Interviewer: What is the target, and where does the binder sit?

Designer: It is a SigE family RNA polymerase sigma factor from Acidimicrobiia, possibly a single domain. The binder, a nanobody, sits against helices and loops in its C-terminal half. All structures here are modelled, and all outcomes are predicted from them rather than measured.

Interviewer: Numbering runs sequentially along each chain.

The target is: MTIPCEDPRSAAEDGHAREPSSFDRFFRDQYPTTVRLAHLLTGSNAIAEELAQDAFAQIYRRFDTIREPRPYLRATTVNVCRNWHRRRTREVDRFRRHGATTTDASDPVDELIDIIADLSYRQRAVVVMRYWLDLSEADIAQALECRPGTVKSLHSRALAAIRKELP

The starting nanobody is: QVQLVESGGGLVQAGGSLRLSCAASGSDLLILPSGWYRQAPGKQRELVAAIRIRGIINYADSVKGRFTLSRDNAKNTVYLQMNSLKPEDTAVYYCNVRTGREYWGQGTQVTVSS

Co-folded model of the target and the binder:
């Protein structure tokens, strides 16, 4: 199969050094979703962009050798966010939850962050990936590097915990 | 994939009542904002009533006191009870669920005759 990047007219006509790489296309396609995942997992938009960039940097070095880059990126993002969460004090998440805005969270992302604040990290990850990324149980298991049965258990416990908080 | 099936529309005399239902599959309404929009001919689609994850309900001013939104989590269904219907309530009513993207039902026609 011939790739469009074999067309020298695109590179030559513009005077630019080169056409966008396959990584550049992957980055553009996946960046918004990756930032959203990191935001929901950490509760912080500012940190989410930093962590998403870290996840992409880790993939960049071996992108051409990764057979399934989307699942790999999801797992990398989950791990980067988990490591950040473990290293950081829970003060940022606690302040967001306890010092919570007095305003209506009209943004679905902010409302979800508040609802999932008390879940364990893995329970939080299951809810986010299932309901906001619309991922299958198998895809979630791959991203969490666990068995599908573990995802089922995490999912059930997460929903039970959420139900207790809601009227 | 989230799928939404609306029902309960129809023709009713002014002053009458209808109850719209939206059954969701492929997701859980407990943790998703959902609600109802409507679109009359020649007008833009407008919010009627919406429920947030924590159960706070917002109504359009034009329907407050006449319409009641509710959610049955066991049936994964959101309802719109429409009382004291007026001819200006005539529209196609759409169920909406929001996640990282929006999902819409196909719509159900409500027609209120004088």
């Amino acid at each position: 199969m011939t790739i469009p990047c074999e067309d020298p007219r695109s590179a030559a006509e513009d005077g630019h050094a080169r056409e966008p790489s396959s990584f550049d296309r992957f980055f553009r396609d996946q960046y918004p979703t990756t930032v959203r995942l990191a935001h929901l997992l950490t509760g912080s938009n500012a940190i989410a962009e930093e962590l998403a960039q870290d996840a992409f940097a880790q993939i960049y070095r071996r992108f051409d050798t990764i057979r399934e880059p989307r699942p790999y990126l999801r797992a990398t993002t989950v791990n980067v966010c988990r490591n950040w969460h473990r290293r950081r004090t829970r003060e940022v998440d606690r302040f967001r939850r306890h010092g919570a805005t007095t305003t209506d969270a009209s943004d679905p992302v902010d409302e979800l962050i508040d609802i999932i604040a008390d879940l364990s990290y893995r329970q939080r990850a299951v809810v986010v990936m299932r309901y906001w990324l619309d991922l299958s149980e198998a895809d979630i298991a791959q991203a969490l590097e666990c068995r599908p049965g573990t995802v089922k258990s995490l999912h059930s416990r997460a929903l039970a915990a959420i139900r207790k908080e809601l009227p | 994939q989230v799928q939404l099936v609306e029902s309960g529309g129809g023709l009713v005399q002014a002053g009458g009542s209808l109850r719209l239902s939206c059954a969701a599959s492929g997701s859980d309404l407990l943790i998703l904002p959902s609600g109802w929009y409507r679109q009359a001919p020649g007008k833009q689609r407008e919010l009627v009533a919406a429920i947030r994850i924590r159960g706070i309900i917002n109504y359009a001013d034009s329907v407050k006191g006449r319409f009641t939104l509710s959610r049955d989590n066991a049936k994964n269904t959101v309802y719109l009870q429409m009382n004291s219907l007026k001819p200006e309530d005539t529209a196609v009513y759409y169920c909406n669920v929001r996640t990282g993207r929006e999902y819409w039902g196909q719509g159900t026609q409500v027609t209120v005759s004088s």

The opening round makes four binder replacements: L30D, I31V and L32K in CDR1, and R52I in CDR2. What happens?

Designer: Computed binding goes down sharply, so the start remains the baseline. The original binder residues rest against target R163, L166, Y131, I162, W132 and E111, while the variant has no reliable pose. Putting charges on a largely hydrophobic surface may hurt, but no single replacement can be blamed.

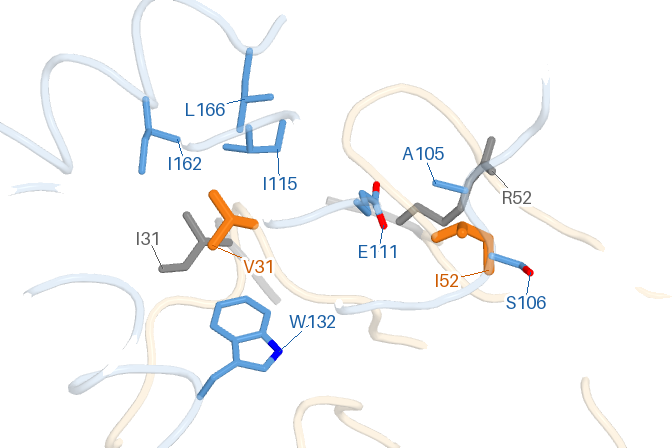
I31V and R52I, overlaid on the earlier pose near target E111, W132 and I162, with old side chains gray, new ones orange and target residues blue. Dashes in these pictures mark polar contacts in a single prediction; the text goes by what most predictions agree on, which may be fewer bonds.

Interviewer: What about I31V, R52K and I53Y, with T99L in CDR3?

Designer: Predicted affinity is essentially unchanged, and the baseline stays. The binder shifts: V31 trades target Y131 and I162 for R163, K52 only grazes the target, and Y53 loses a backbone hydrogen bond to target E111. L99 gains packing against target L112, I115 and Y131, so gains and losses may cancel.

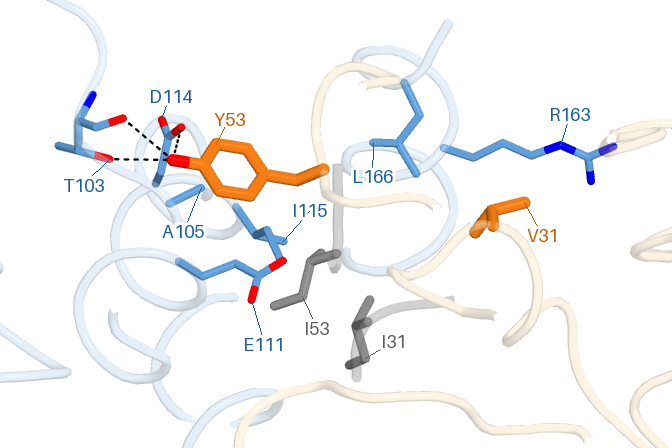
I53Y and I31V with target E111, I115, R163 and L166.

Interviewer: And L30G, I31L, P33V and R98K?

Designer: The modelled interaction is about as strong as before, so none is kept. Binder positions 30 and 98 lose their contacts, while L31 adds target L159 and V33 settles against target P108.

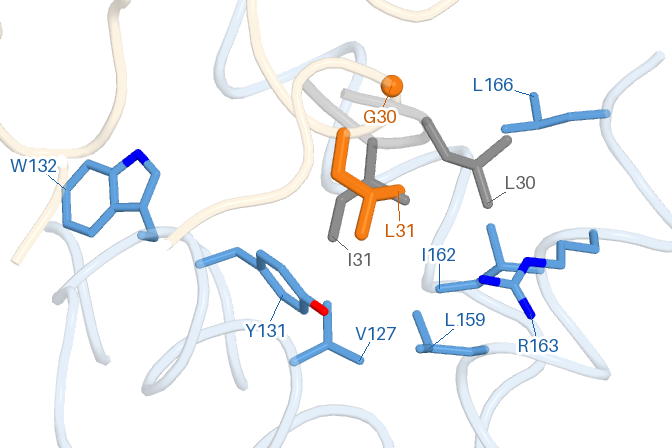
I31L and L30G with target Y131, L159, I162 and L166.

Interviewer: What does I31M do alone?

Designer: It is expected to enhance affinity, and becomes the baseline. Binder M31 keeps isoleucine's contacts with target Y131 and I162 and also reaches L159. Its longer, flexible side chain probably fits this hydrophobic patch better.

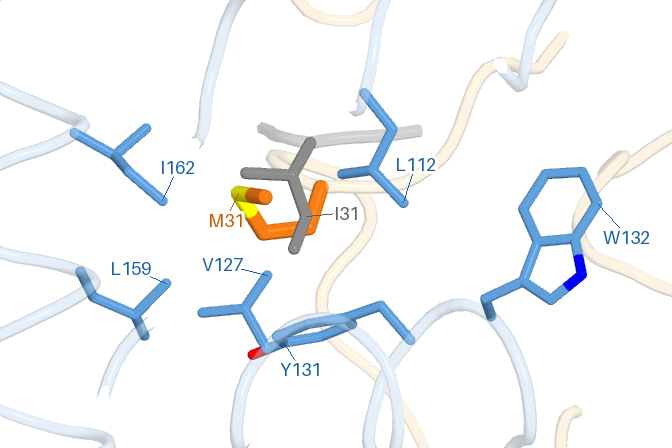
I31M with target Y131, L159 and I162.

Interviewer: Next come D28P and P33R in CDR1, with T99G and R101G in CDR3.

Designer: Together they are predicted to destabilize the complex severely, and are dropped. No dependable pose emerges. Proline cannot supply binder D28's side-chain hydrogen bonding, here to target Y131, and two glycines may loosen CDR3, but the cause is unresolved.

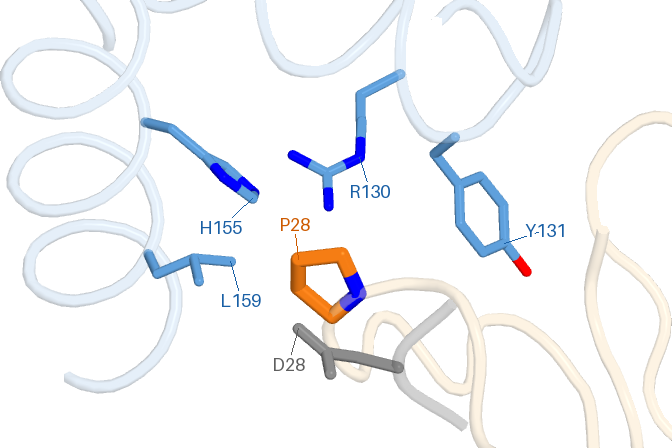
D28P with target R130, Y131 and L159.

Interviewer: How about P33R with R52K, I56S and I57T in CDR2?

Designer: Computed binding goes up, and all four join the baseline. Where proline only brushed target E111, binder R33 forms a salt bridge, also hydrogen-bonding to the backbone of target A105 and S106 and packing against P108. K52 keeps arginine's bond to target A105 and adds a salt bridge to D104. S56 grazes the target and T57 has no lasting contact. Positive charges plausibly suit this acidic stretch, though this round cannot divide the credit.

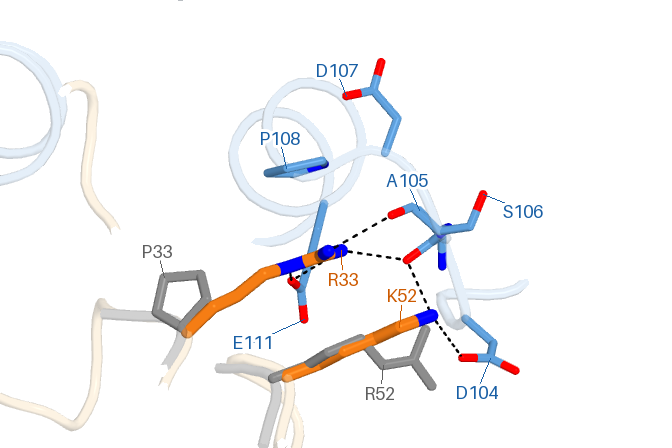
R52K and P33R with target D104, A105, S106, P108 and E111.

Interviewer: What follows from S27N in CDR1?

Designer: The modelled interaction gets much weaker, so serine stays. Both side chains touch the target only lightly, but the pose moves, costing binder G26 its backbone hydrogen bond to target R130 and D28 its packing on target Y131. The effect seems indirect.

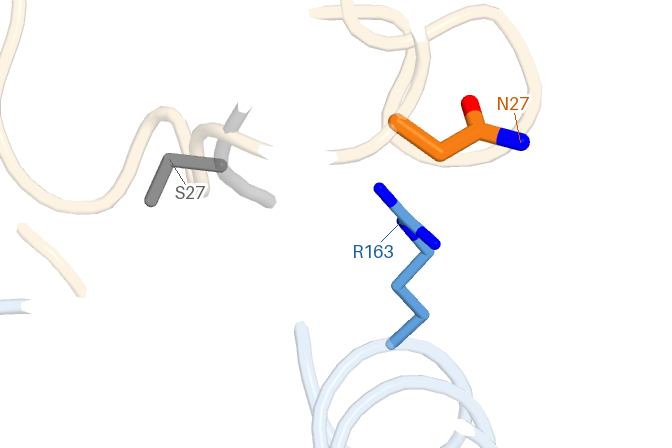
S27N near target R163, with the old binder overlaid on the new pose.

Interviewer: And next door, G26E?

Designer: It is predicted to diminish binding greatly, and is discarded. A salt bridge to target R130 replaces glycine's backbone bond, but binder L30 loses target L166 and M31 loses target Y131. The new charge pair apparently cannot repay the disturbed packing.

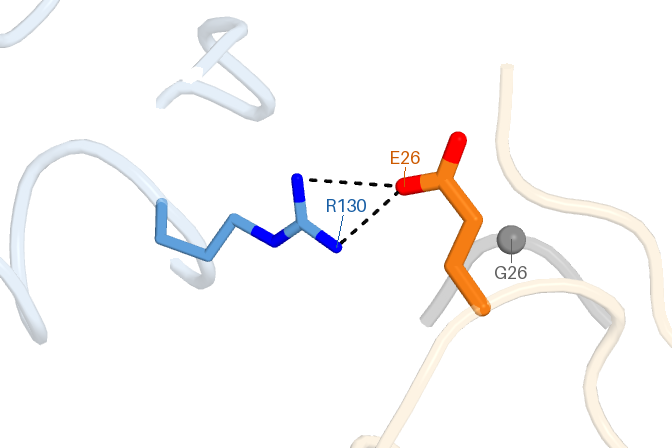
G26E with target R130.

Interviewer: Suppose D28W, K52Y, I53Y and T99W come together.

Designer: That set is expected to reduce affinity drastically, leaving the baseline in place. The variant cannot be positioned with confidence. It removes binder D28's salt bridge to target R163 and K52's to target D104, and four aromatics may crowd the interface.

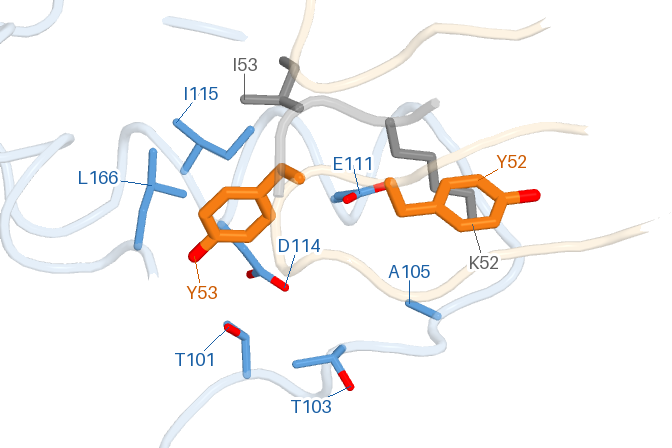
I53Y and K52Y with target A105, E111, I115 and L166.

Interviewer: What about G26L?

Designer: Computed binding falls steeply, so glycine stays. Leucine loses the bond to target R130 and finds no stable partner. The pose shifts, and binder L30 and M31 lose the same contacts as with glutamate.

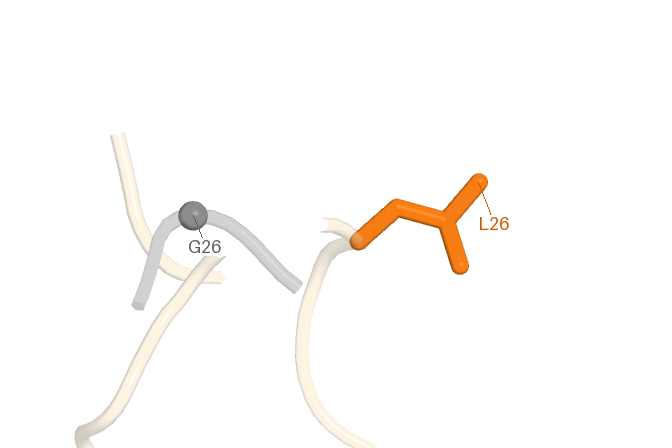
G26L, with the old binder overlaid on the new pose and no target residue near enough to draw.

Interviewer: This round restores the original arginine, K52R.

Designer: That is predicted to destabilize the complex markedly, so lysine is retained. Arginine still bonds to target A105, but pairs with E111 instead of D104, while binder M31 loses target Y131 and L159. With binder R33 already engaging target E111, lysine may distribute the charge pairs better.

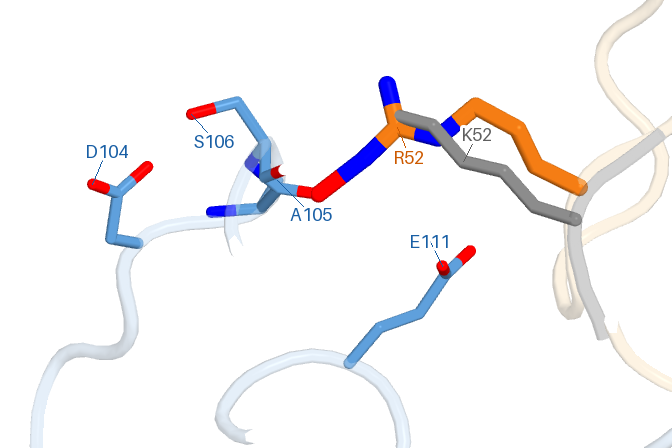
K52R with target D104, A105 and E111.

Interviewer: How does G26D fare?

Designer: The modelled interaction weakens considerably, and the baseline holds. Aspartate forms a salt bridge with target R130, yet the pose moves and binder L30 and M31 again lose contacts. Since acidic and hydrophobic replacements do this alike, the loop probably depends on glycine's small size or backbone freedom.

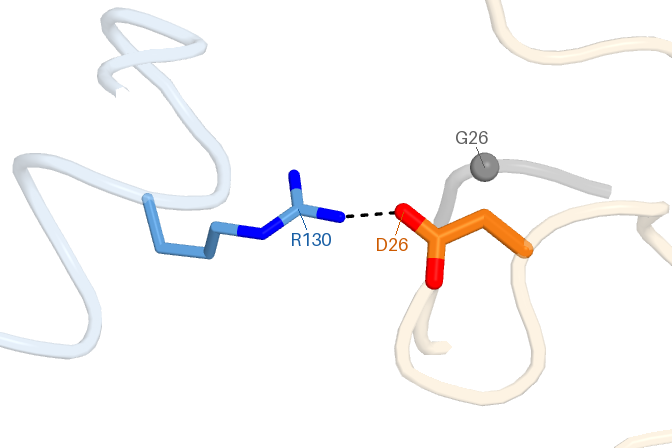
G26D with target R130.

Interviewer: And reversing a charge with R33D?

Designer: A large reduction in affinity is expected, so arginine stays. Its network of contacts gives way to a negative charge beside target E111, which likely repels it. Binder K52 also loses its salt bridge to target D104.

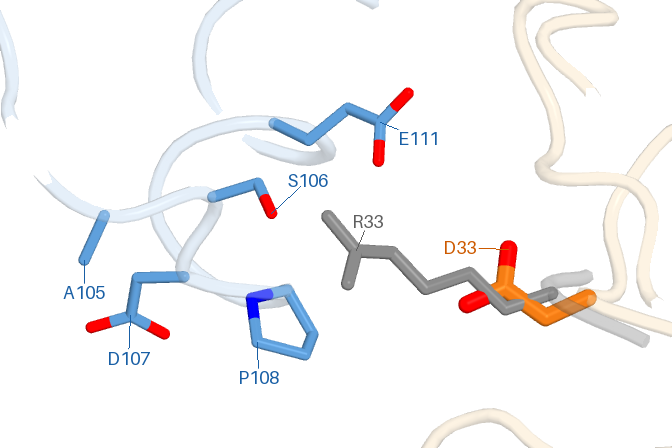
R33D with target A105, S106, P108 and E111.

Interviewer: In CDR3, what does Y103W do?

Designer: It is predicted to diminish binding substantially, and is not kept. Tyrosine hydrogen-bonds to target D134, whereas tryptophan merely skims it. The pose shifts too, breaking binder G26's bond to target R130.

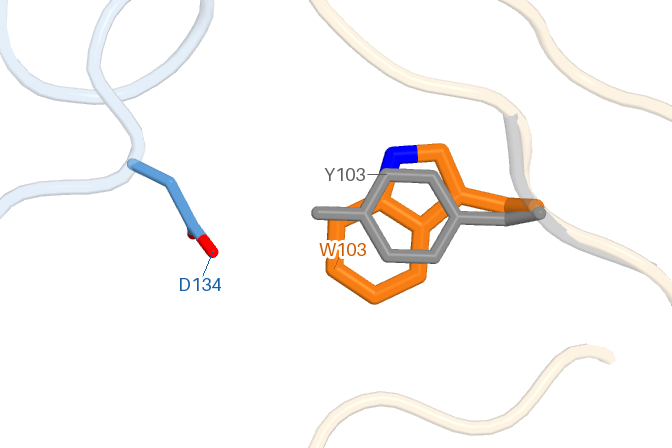
Y103W near target D134, with the old binder overlaid on the new pose.

Interviewer: And Y103P?

Designer: Computed binding goes far down, so tyrosine remains. Proline loses touch with target D134, and binder G100 loses a backbone hydrogen bond to target W132. Both replacements at 103 lack tyrosine's hydroxyl, suggesting that it matters.

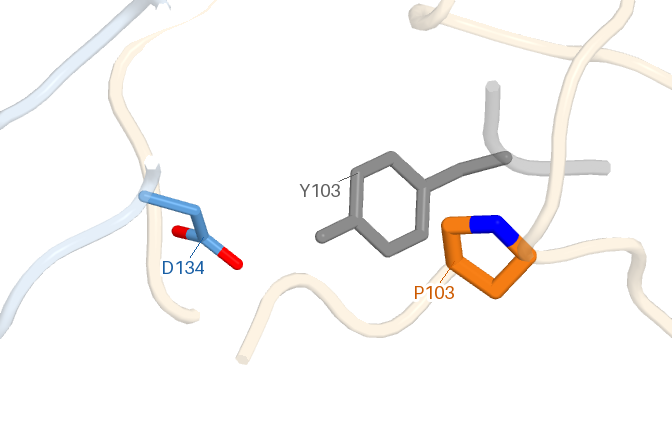
Y103P with target D134.

Interviewer: In CDR1, what about L32F?

Designer: It is predicted to boost binding, and becomes the baseline. Leucine by now hardly reaches target Y131, whereas phenylalanine packs against it, plausibly helped by its broad aromatic ring. Binder R101 also gains a salt bridge to target D134, while D28 moves from target Y131 to L159 and G100 loses its bond to target W132.

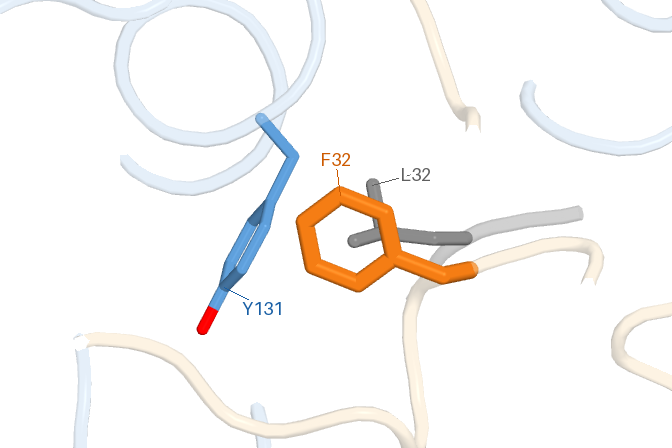
L32F with target Y131.

Interviewer: Which design is best overall?

Designer: The one carrying I31M, L32F, P33R, R52K, I56S and I57T. Its interface is confidently modelled, and its predicted binding is far stronger than the start's.

Its sequence is: QVQLVESGGGLVQAGGSLRLSCAASGSDLLMFRSGWYRQAPGKQRELVAAIKIRGSTNYADSVKGRFTLSRDNAKNTVYLQMNSLKPEDTAVYYCNVRTGREYWGQGTQVTVSS

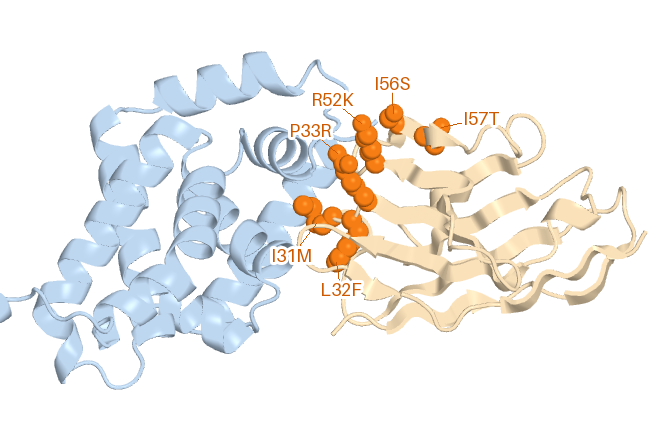
The final complex, with the target pale blue, the binder pale orange and side chains that differ from the start as orange spheres.

Interviewer: What does this target want from a binder?

Designer: The predictions favor hydrophobic CDR1 side chains against target Y131, L159 and I162, particularly methionine at binder position 31 and phenylalanine at 32, beside L30. For the acidic stretch, they favor arginine at binder 33 facing target E111 and lysine at 52 facing target D104. Binder Y103 supplies a hydroxyl to target D134. Binder D28 and R54 pair with target R163 and D114, and I53 rests on target I115, though none of these three is varied alone.

They disfavor replacing binder G26 or Y103, asparagine at 27, a negative charge at 33, and arginine at 52 alongside R33. A new salt bridge seems a poor trade when it unsettles the hydrophobic packing of CDR1.